Designing a minibinder against bacterial shikimate kinase

The target, shikimate kinase: MRNIILCGFMGCGKTTVGQHLARLTGLSYVDLDAEIEFEQGVPIPEIFAAQGEPYFRDLEHQAVKRLAGRSRCVVSTGGGALTFRRNIDALSREDLVVFLDAAFPICYQRIRWSDRPIVQSSTPEELYALFEARRTCYLEASSFTVDASQTVAQIAGEIAARYRCMDWEKA

The starting binder, a helical miniprotein of 69 residues: SESEEARRRRRRLKALYRELYEKYLARYDVSPEERASIRADLDRIDAMDDGDLAALRREIKRRGARLAQ

Co-folded model of the target and the binder:
């Protein structure tokens, strides 16, 4: 049994799509950033402030590595998780990696007031440059790309159809 | 001095744990019993002392560990 791994820029809809997709498919929902926070007992901005980004990236890497031993999950990853080669390499080849491709203005409007460390420390121009750089990474990490300007139901439906098709081919 | 620092740290921890619990309720489908337990903790969090907050952190981590299984 394989997982569905969602990636995309912050604000692209990973949580909402992931929760809907999990209900639609009967898979368990996993929010990878939330799991890190619950295991540490503090929110991610506090981890950055107290320990720094490299420390968080190591926690993130460990969380991604654990996914290889899991199955039948829809996993929402943080915006930076699948921009690192070691994380991409740690994923099972059996997993369906999906890029939720939303335009920068859509993402920016959703995140501009958030407490995310990178948003708090960056100008809109810097965030756009990050968006462009990361988009290349998400395209390379994923095997399926979905237009995330669609409704949650449409996006989840496309991913579910792709997942069922792949599952049938392996049976 | 030190007492004031302790009060500031305590207020900060309360804000952090409130955020984690609200995120937990928003991201996961929890039973009515678990939701009520979390809401009860949130309702009394302003009155929690350091011991209560240490116990709260352990509970948050325990819930997180179950999600990872």
């Amino acid at each position: 049994m394989r997982n569905i791994i969602l990636c995309g820029f912050m604000g692209c809809g990973k949580t909402t799509v992931g929760q809907h997709l999990a209900r639609l498919t009967g898979l368990s929902y996993v929010d990878l950033d939330a799991e890190i926070e619950f295991e540490q007992g503090v929110p991610i901005p506090e981890i950055f402030a107290a320990q720094g980004e490299p420390y968080f990236r190591d926690l993130e890497h460990q969380a991604v590595k654990r996914l290889a031993g899991r199955s039948r999950c829809v996993v929402s990853t943080g915006g930076g998780a699948l921009t690192f080669r070691r994380n991409i390499d740690a994923l099972s080849r059996e997993d369906l990696v999906v890029f939720l491709d939303a335009a920068f203005p859509i993402c920016y409007q959703r995140i501009r007031w958030s407490d995310r460390p990178i948003v708090q420390s960056s100008t809109p121009e810097e965030l756009y440059a990050l968006f462009e750089a990361r988009r290349t990474c998400y395209l390379e990490a994923s095997s399926f790309t979905v237009d995330a300007s669609q409704t949650v139901a449409q996006i989840a439906g496309e991913i579910a159809a792709r997942y069922r098709c792949m599952d049938w081919e392996k049976a | 001095s030190e007492s004031e620092e302790a009060r500031r740290r305590r207020r900060r921890l309360k804000a952090l744990y409130r955020e984690l619990y609200e995120k937990y309720l928003a991201r996961y489908d929890v039973s009515p019993e678990e939701r009520a337990s979390i809401r009860a903790d949130l309702d009394r969090i302003d009155a929690m002392d350091d011991g209560d907050l240490a116990a709260l952190r352990r509970e948050i981590k325990r819930r997180g560990a179950r999600l990872a299984q």

The site centres on a target helix bearing Phe38 and several glutamates, flanked by a strand carrying Asp31 and by the Gly41 to Pro43 loop, which leads to Glu46. The binder meets it mainly with its first and third helices. All structures and binding effects here are model predictions, and experiments could show otherwise. Each round alters the binder's best version so far, the parent sequence, and is judged against it.

1. What does changing alanine 65 to arginine do in the third helix? Predicted affinity rises. Neither side chain makes steady contact with the target, so the contacts do not explain the gain. Arg65 enters the parent sequence.

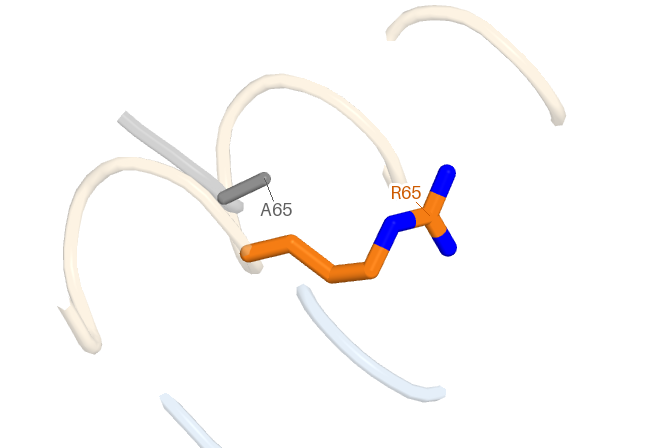
Alanine 65 to arginine, with the old side chain gray and the new one orange; target residues, blue in these close-ups, are too distant to appear here. These views use one predicted model apiece and draw its polar contacts as dashes; only those that persist from model to model count as bonds in the text.

2. How does arginine 27 to tyrosine fare, at the end of the first helix? Predicted affinity falls, and the parent stays. Arg27 forms a salt bridge with the target's Asp31 and touches Thr15. Tyrosine touches both and adds the target's Gln19, Tyr29 and Ala34, but has no charge to pair with Asp31. Binder Ala26 also loses a backbone hydrogen bond to target Gln19. In this setting, the wider contact apparently fails to repay those losses.

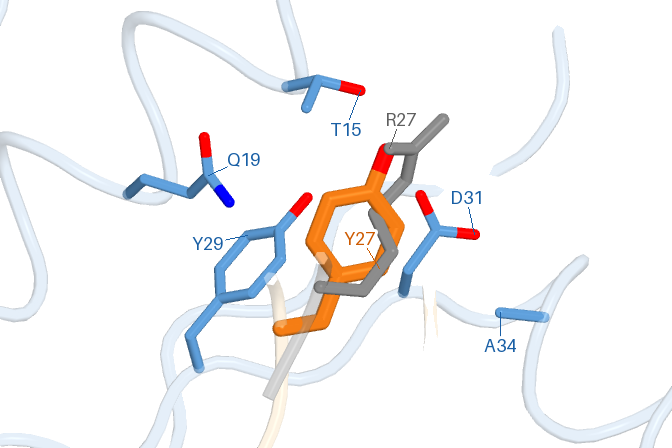
Arginine 27 to tyrosine, with target Thr15, Gln19, Tyr29, Asp31 and Ala34.

3. What follows from lysine 23 to arginine with aspartate 43 to alanine? The pair is expected to hurt and is dropped. Lys23, in the first helix, pairs with the target's Glu37, while Asp43, in the second, has no steady partner. Arginine preserves the charge, but the variant cannot be placed reliably on the target, leaving the cause open.

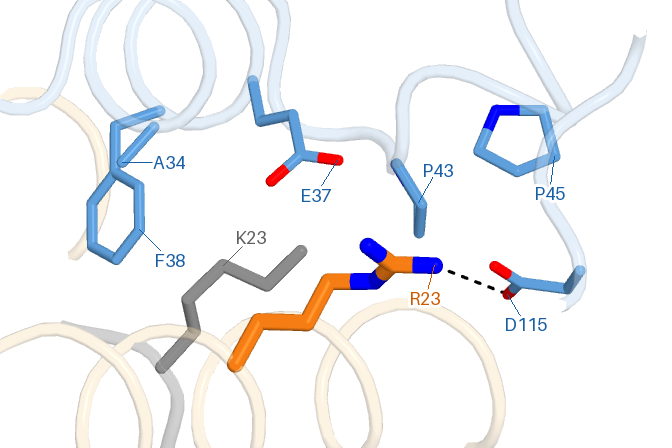
Lysine 23 to arginine, near target Ala34, Glu37 and Phe38.

4. And alanine 15 to valine, lysine 23 to arginine and tyrosine 28 to glutamine together? Predicted affinity is lower, so none is kept. Position 15, in the first helix, has no steady contact either way, and Arg23 retains the bridge to target Glu37. Tyr28, in the following loop, lies against the target's Phe38 and hydrogen bonds to its Asp31 backbone. Glutamine does neither, only grazing target residues such as Ala22 and Arg23. The binder shifts, perhaps because nothing replaces that aromatic anchor.

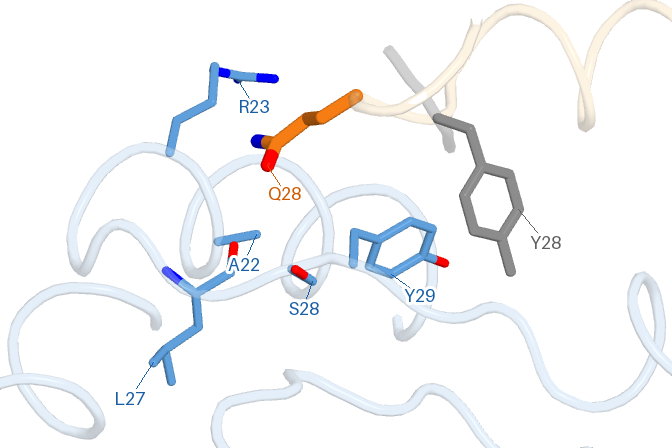
Tyrosine 28 to glutamine, with the old binder laid onto the new pose near target Ala22, Arg23, Leu27, Ser28 and Tyr29.

5. What about leucine 20 to methionine with arginine 57 to tyrosine? Predicted affinity falls sharply, and the parent stands. Leu20, in the first helix, covers the target's Phe38 and the loop from Gly41 to Pro43. Arg57, in the third, hydrogen bonds to the target's Gln40 backbone. No dependable pose emerges, and either a more flexible side chain at 20 or the loss of arginine's reach at 57 could be responsible.

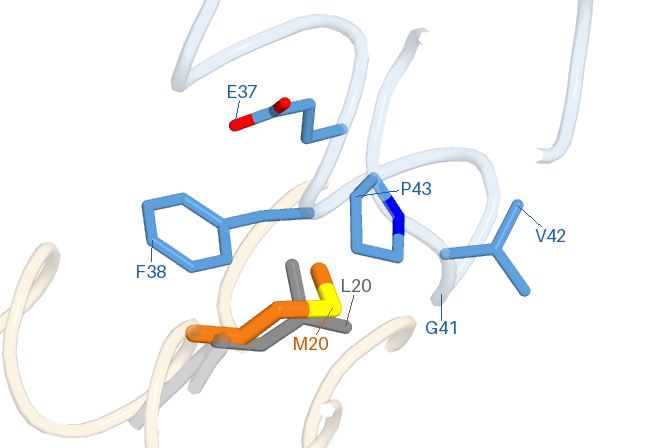
Leucine 20 to methionine, beside target Glu37, Phe38, Gly41, Val42 and Pro43.

6. How does the binder respond to arginine 27 to glutamate plus lysine 61 to tryptophan? These changes are expected to hurt badly and are discarded. The pose is uncertain, but glutamate would put a negative charge by the target's Asp31. Tryptophan would replace a slender, positive third-helix side chain lying along target Glu39, Gln40 and Gly41. Both are plausible costs.

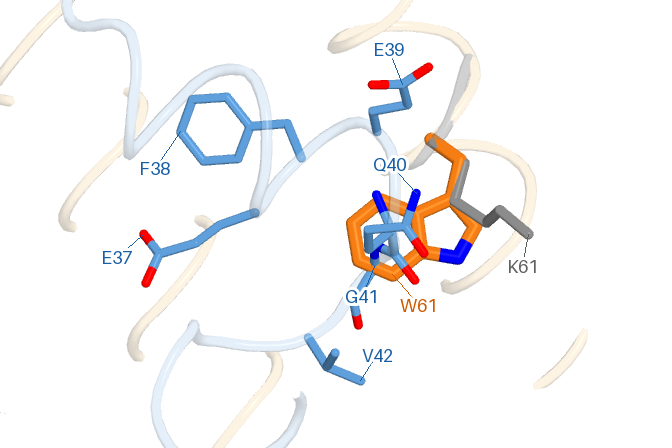
Lysine 61 to tryptophan, with the variant laid onto the earlier pose beside target Glu37 through Val42.

7. What happens with tyrosine 24 to histidine and arginine 27 to tyrosine? Predicted affinity decreases, and the parent is retained. His24, in the first helix, still meets the target's Phe38. Tyr27 touches target Thr15, Asp31 and Ala34 but again gives up the salt bridge. That change already costs predicted affinity alone, so histidine's share is unclear.

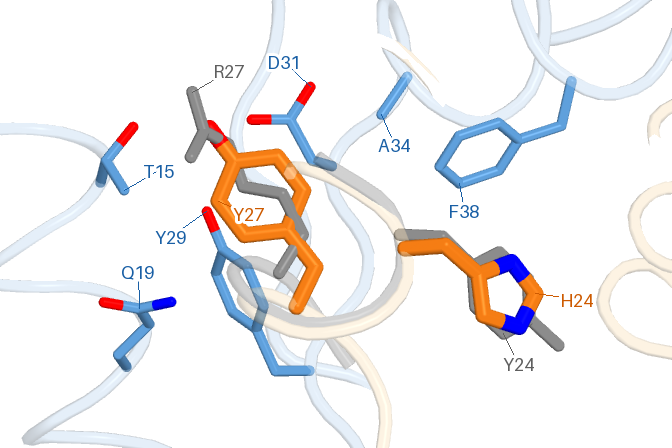
Tyrosine 24 to histidine and arginine 27 to tyrosine, with target Thr15, Asp31, Ala34 and Phe38.

8. Where do tyrosine 24 to tryptophan and alanine 68 to lysine lead? Predicted affinity is much lower, and both are set aside. Tyr24 rests on the target's Phe38, while Ala68, late in the third helix, just brushes target Glu35 and Arg70. Both replacements are larger and might crowd the site, but there is no trustworthy pose to show it.

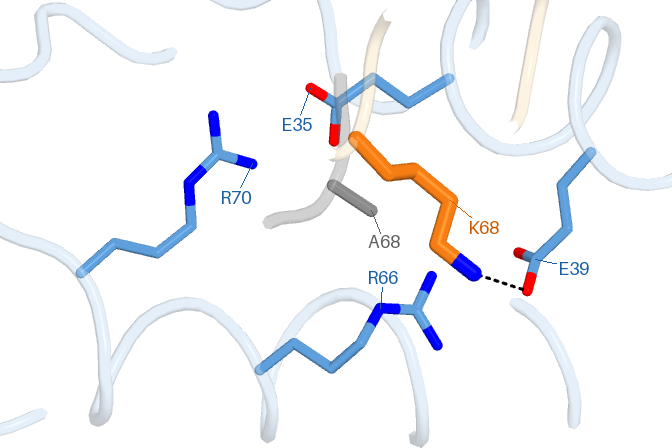
Alanine 68 to lysine, near target Glu35, Glu39, Arg66 and Arg70.

9. What comes of combining lysine 23 to arginine, arginine 27 to tyrosine and tyrosine 28 to glutamine? Predicted affinity falls steeply, leaving the parent in place. The original residues contact the target's Glu37, Asp31 and Phe38, so much of the interface is altered at once. With the binder's position unresolved, no single change can be blamed.

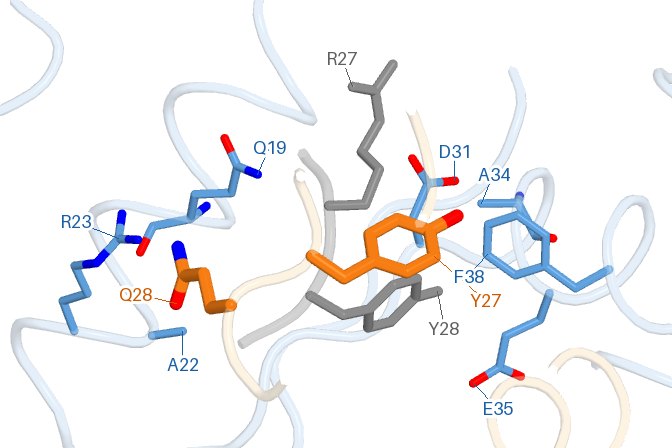
Arginine 27 to tyrosine and tyrosine 28 to glutamine, with the variant laid onto the earlier pose near target Asp31, Glu35 and Phe38.

10. What is the effect of leucine 16 to isoleucine with arginine 58 to glutamate? Predicted affinity increases, and both join the parent sequence. Ile16, in the first helix, meets the target's Pro43 and Glu46 as leucine does, and binder Lys23 gains contact with target Ala34. Position 58, in the third helix, has no steady partner before or after. Isoleucine's branching may fit better, but the two changes cannot be separated.

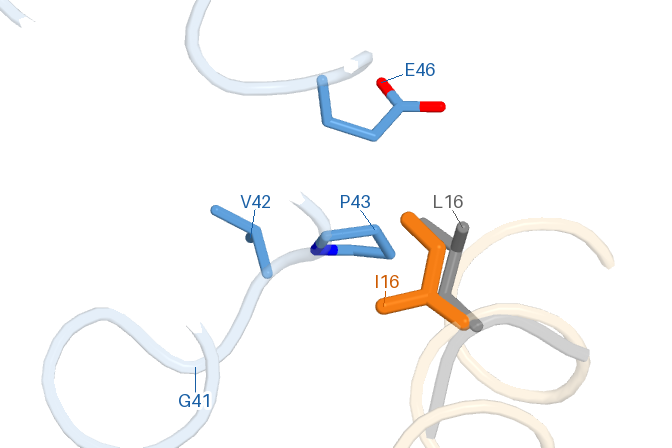
Leucine 16 to isoleucine, with target Gly41, Val42, Pro43 and Glu46.

11. How do arginine 27 to tyrosine and tyrosine 28 to glutamine fare on this parent? Predicted affinity rises, and both are carried forward. Tyr27 trades the salt bridge for contact with the target's Tyr29, Val30, Asp31, Glu35 and Phe38, hydrogen bonding to the Asp31 backbone and to Glu35. Gln28 has no steady contact. Tyr27 thus seems to inherit Tyr28's role, which may be unavailable while Tyr28 remains, as in rounds 2 and 7. Round 9 includes the same pair, but with Arg23 and an earlier parent, so context evidently matters.

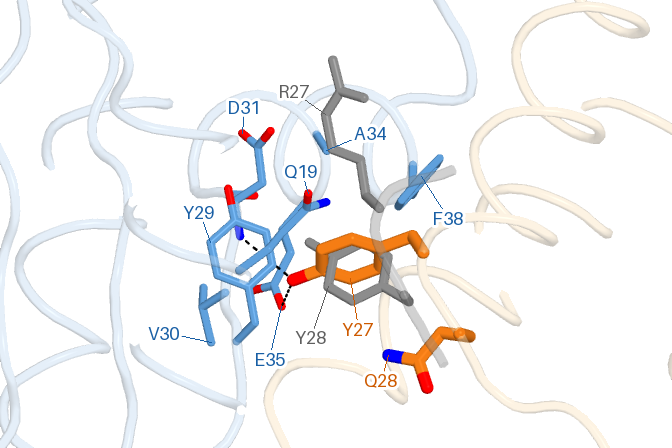
Arginine 27 to tyrosine and tyrosine 28 to glutamine, with target Tyr29, Val30, Asp31, Glu35 and Phe38.

12. What about alanine 15 to valine, lysine 23 to arginine and aspartate 29 to arginine? The set is expected to hurt greatly and is not kept. Of the original residues, only Lys23 has steady contacts, with the target's Glu37 and Phe38. The change at 29 reverses a charge in the binder's loop. No reliable pose results, and the contacts offer no explanation.

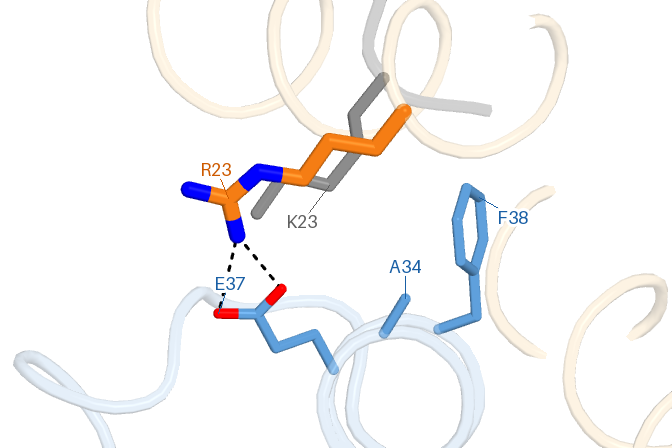
Lysine 23 to arginine, beside target Ala34, Glu37 and Phe38.

13. What do arginine 12 to methionine and isoleucine 16 to valine do in the first helix? Predicted affinity decreases sharply, and the parent stays. Neutral methionine only skims the target's Glu46, where Arg12 forms a salt bridge. The shorter valine keeps target Pro43 but no longer reaches Glu46. Binder Tyr27 also loses target Val30 and Glu35, suggesting that a looser hold at one end of the helix disturbs the other.

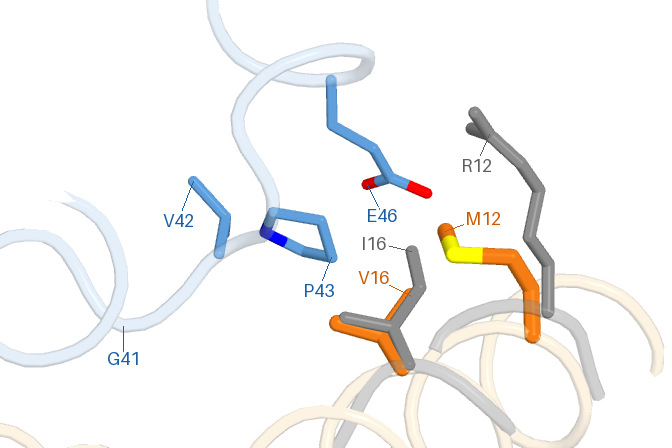
Arginine 12 to methionine and isoleucine 16 to valine, with target Pro43 and Glu46.

14. How does lysine 61 to tyrosine fare alone? Predicted affinity is far lower, and lysine remains. Lys61 lies along the target's Glu39 and Gln40, whereas the tyrosine variant has no credible placement. Together with round 6, this suggests that a flexible, positive side chain suits this acidic edge better than an aromatic ring.

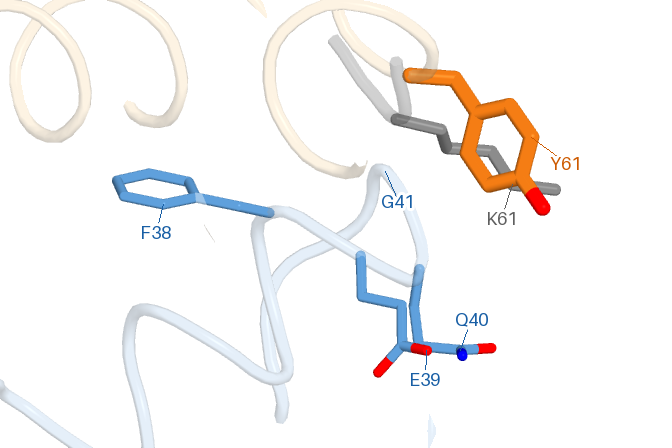
Lysine 61 to tyrosine, near target Phe38, Glu39, Gln40 and Gly41.

15. And tyrosine 24 to tryptophan by itself? Predicted affinity falls a long way, so tyrosine stays. Tyr24 sits against the target's Phe38, and with tryptophan the pose becomes uncertain, as in round 8. The larger ring system may not fit there.

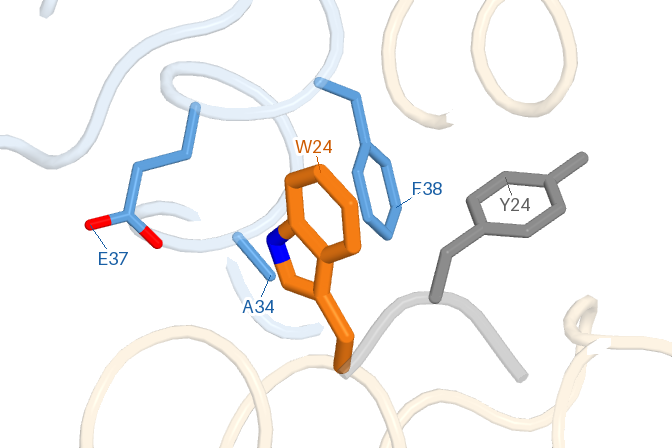
Tyrosine 24 to tryptophan, beside target Ala34, Glu37 and Phe38.

16. What results from tyrosine 24 to leucine with leucine 67 to lysine? The pair is expected to hurt severely and is dropped. Leu24 keeps contact with the target's Phe38. In the third helix, Leu67 lies against target Glu35 and Phe38, but lysine leaves Phe38 and only brushes Glu35 and Arg70. Lost nonpolar cover is a likely cost, though removing the ring at 24 may contribute.

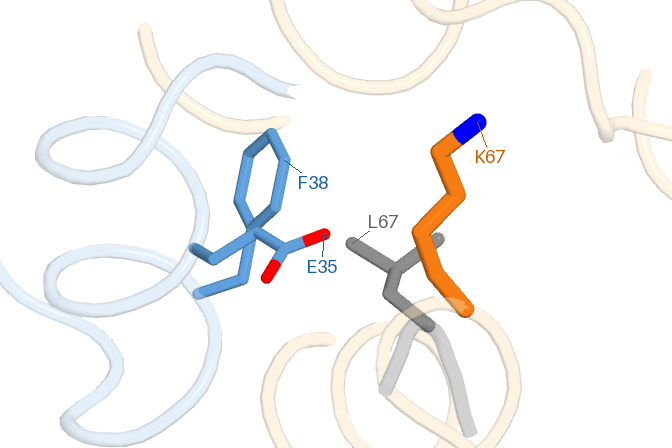
Leucine 67 to lysine, with target Glu35 and Phe38.

17. What happens with alanine 15 to valine, lysine 23 to arginine and glutamate 34 to alanine? Predicted affinity is higher, and all three enter the parent sequence. Arg23 keeps lysine's bridge to target Glu37 and its contact with Phe38, while binder Leu20 gains target Glu37 and loses Pro43. Binder positions 15 and 34, the latter in the second helix, have no steady contacts. Only the third change differs from round 12, pointing to a benefit from Ala34, a cost from Arg29, or both; the contacts do not say which.

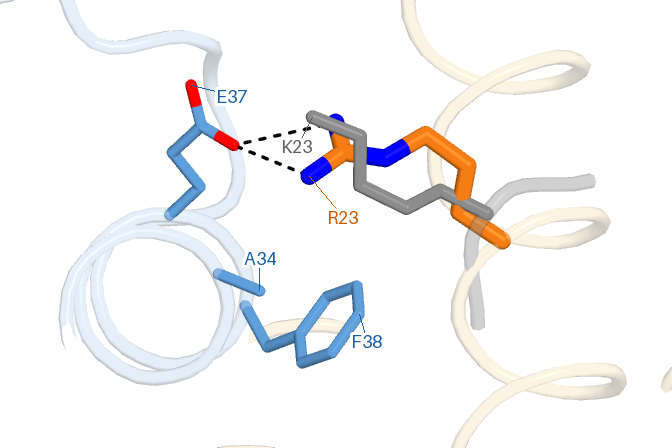
Lysine 23 to arginine, with target Ala34, Glu37 and Phe38.

18. What follows from tyrosine 27 to serine with arginine 66 to phenylalanine? Predicted affinity decreases greatly, and neither is kept. Arg66, in the binder's third helix, has no steady contact. Serine has a hydroxyl but is probably too short to span the target's Asp31, Glu35 and Phe38 as tyrosine does. The pose is unreliable, and the change at 66 could also matter.

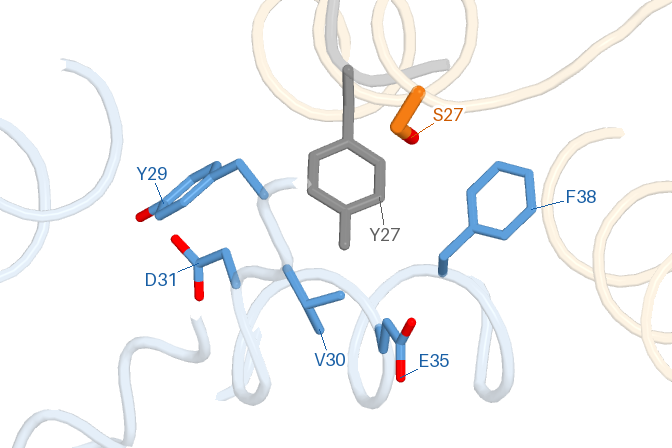
Tyrosine 27 to serine, near target Tyr29, Val30, Asp31, Glu35 and Phe38.

19. What does leucine 67 to alanine do alone? Predicted affinity is much lower, and leucine stays. Leu67 covers the target's Glu35 and Phe38, and the alanine variant cannot be placed with confidence. In keeping with round 16, this position appears to need a sizeable nonpolar side chain.

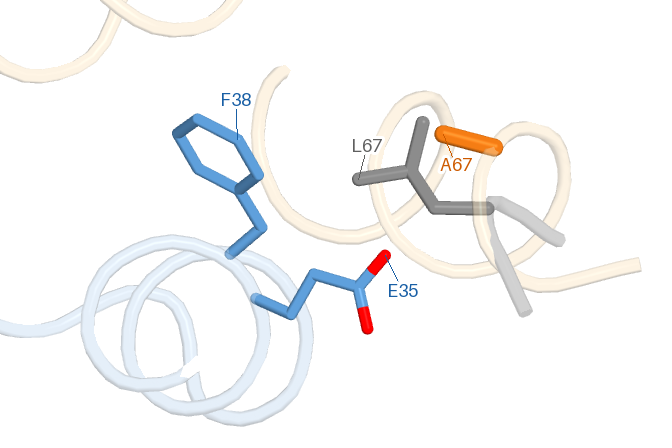
Leucine 67 to alanine, beside target Glu35 and Phe38.

The best design overall comes from round 17: SESEEARRRRRRLKVIYRELYERYLAYQDVSPEARASIRADLDRIDAMDDGDLAALREEIKRRGRRLAQ

It carries Val15, Ile16, Arg23, Tyr27, Gln28, Ala34, Glu58 and Arg65. Its predicted affinity is far higher than the starting binder's, and its interface is modelled with confidence.

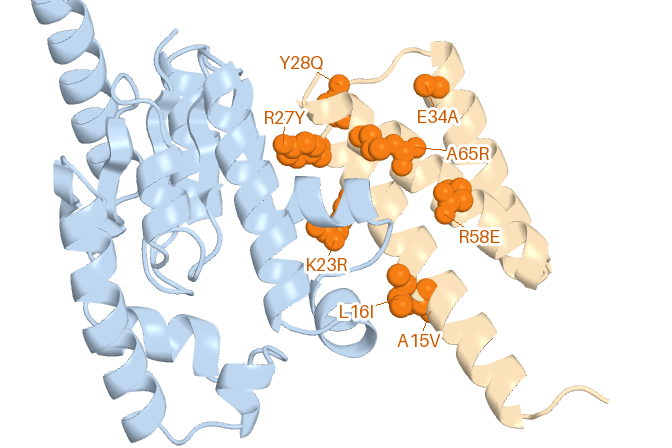
The whole final complex, with the target pale blue, the binder pale orange and side chains that differ from the start as orange spheres.

The predictions favor a binder that surrounds the target's Phe38, using nonpolar leucines at 20 and 67 and tyrosines at 24 and 27. Tyr27, accompanied by Gln28, also supplies hydrogen bonds to the target's Asp31 backbone and Glu35. At position 16, an aliphatic side chain such as isoleucine reaches target Pro43 and Glu46.

Around this core, they favor long, positive side chains: binder Arg23 pairing with target Glu37, Arg57 bonding to the Gln40 backbone, and Lys61 lying along Glu39 and Gln40. Binder Arg12 may be worth keeping too, although its bridge to target Glu46 is not among the final contacts.

They disfavor tryptophan at 24, an aromatic ring at 61, alanine at 67, and tyrosine at 27 while Tyr28 remains. Serine or glutamate at 27, lysine at 67, and Met12 with Val16 also look unfavorable, though each appears only in combination.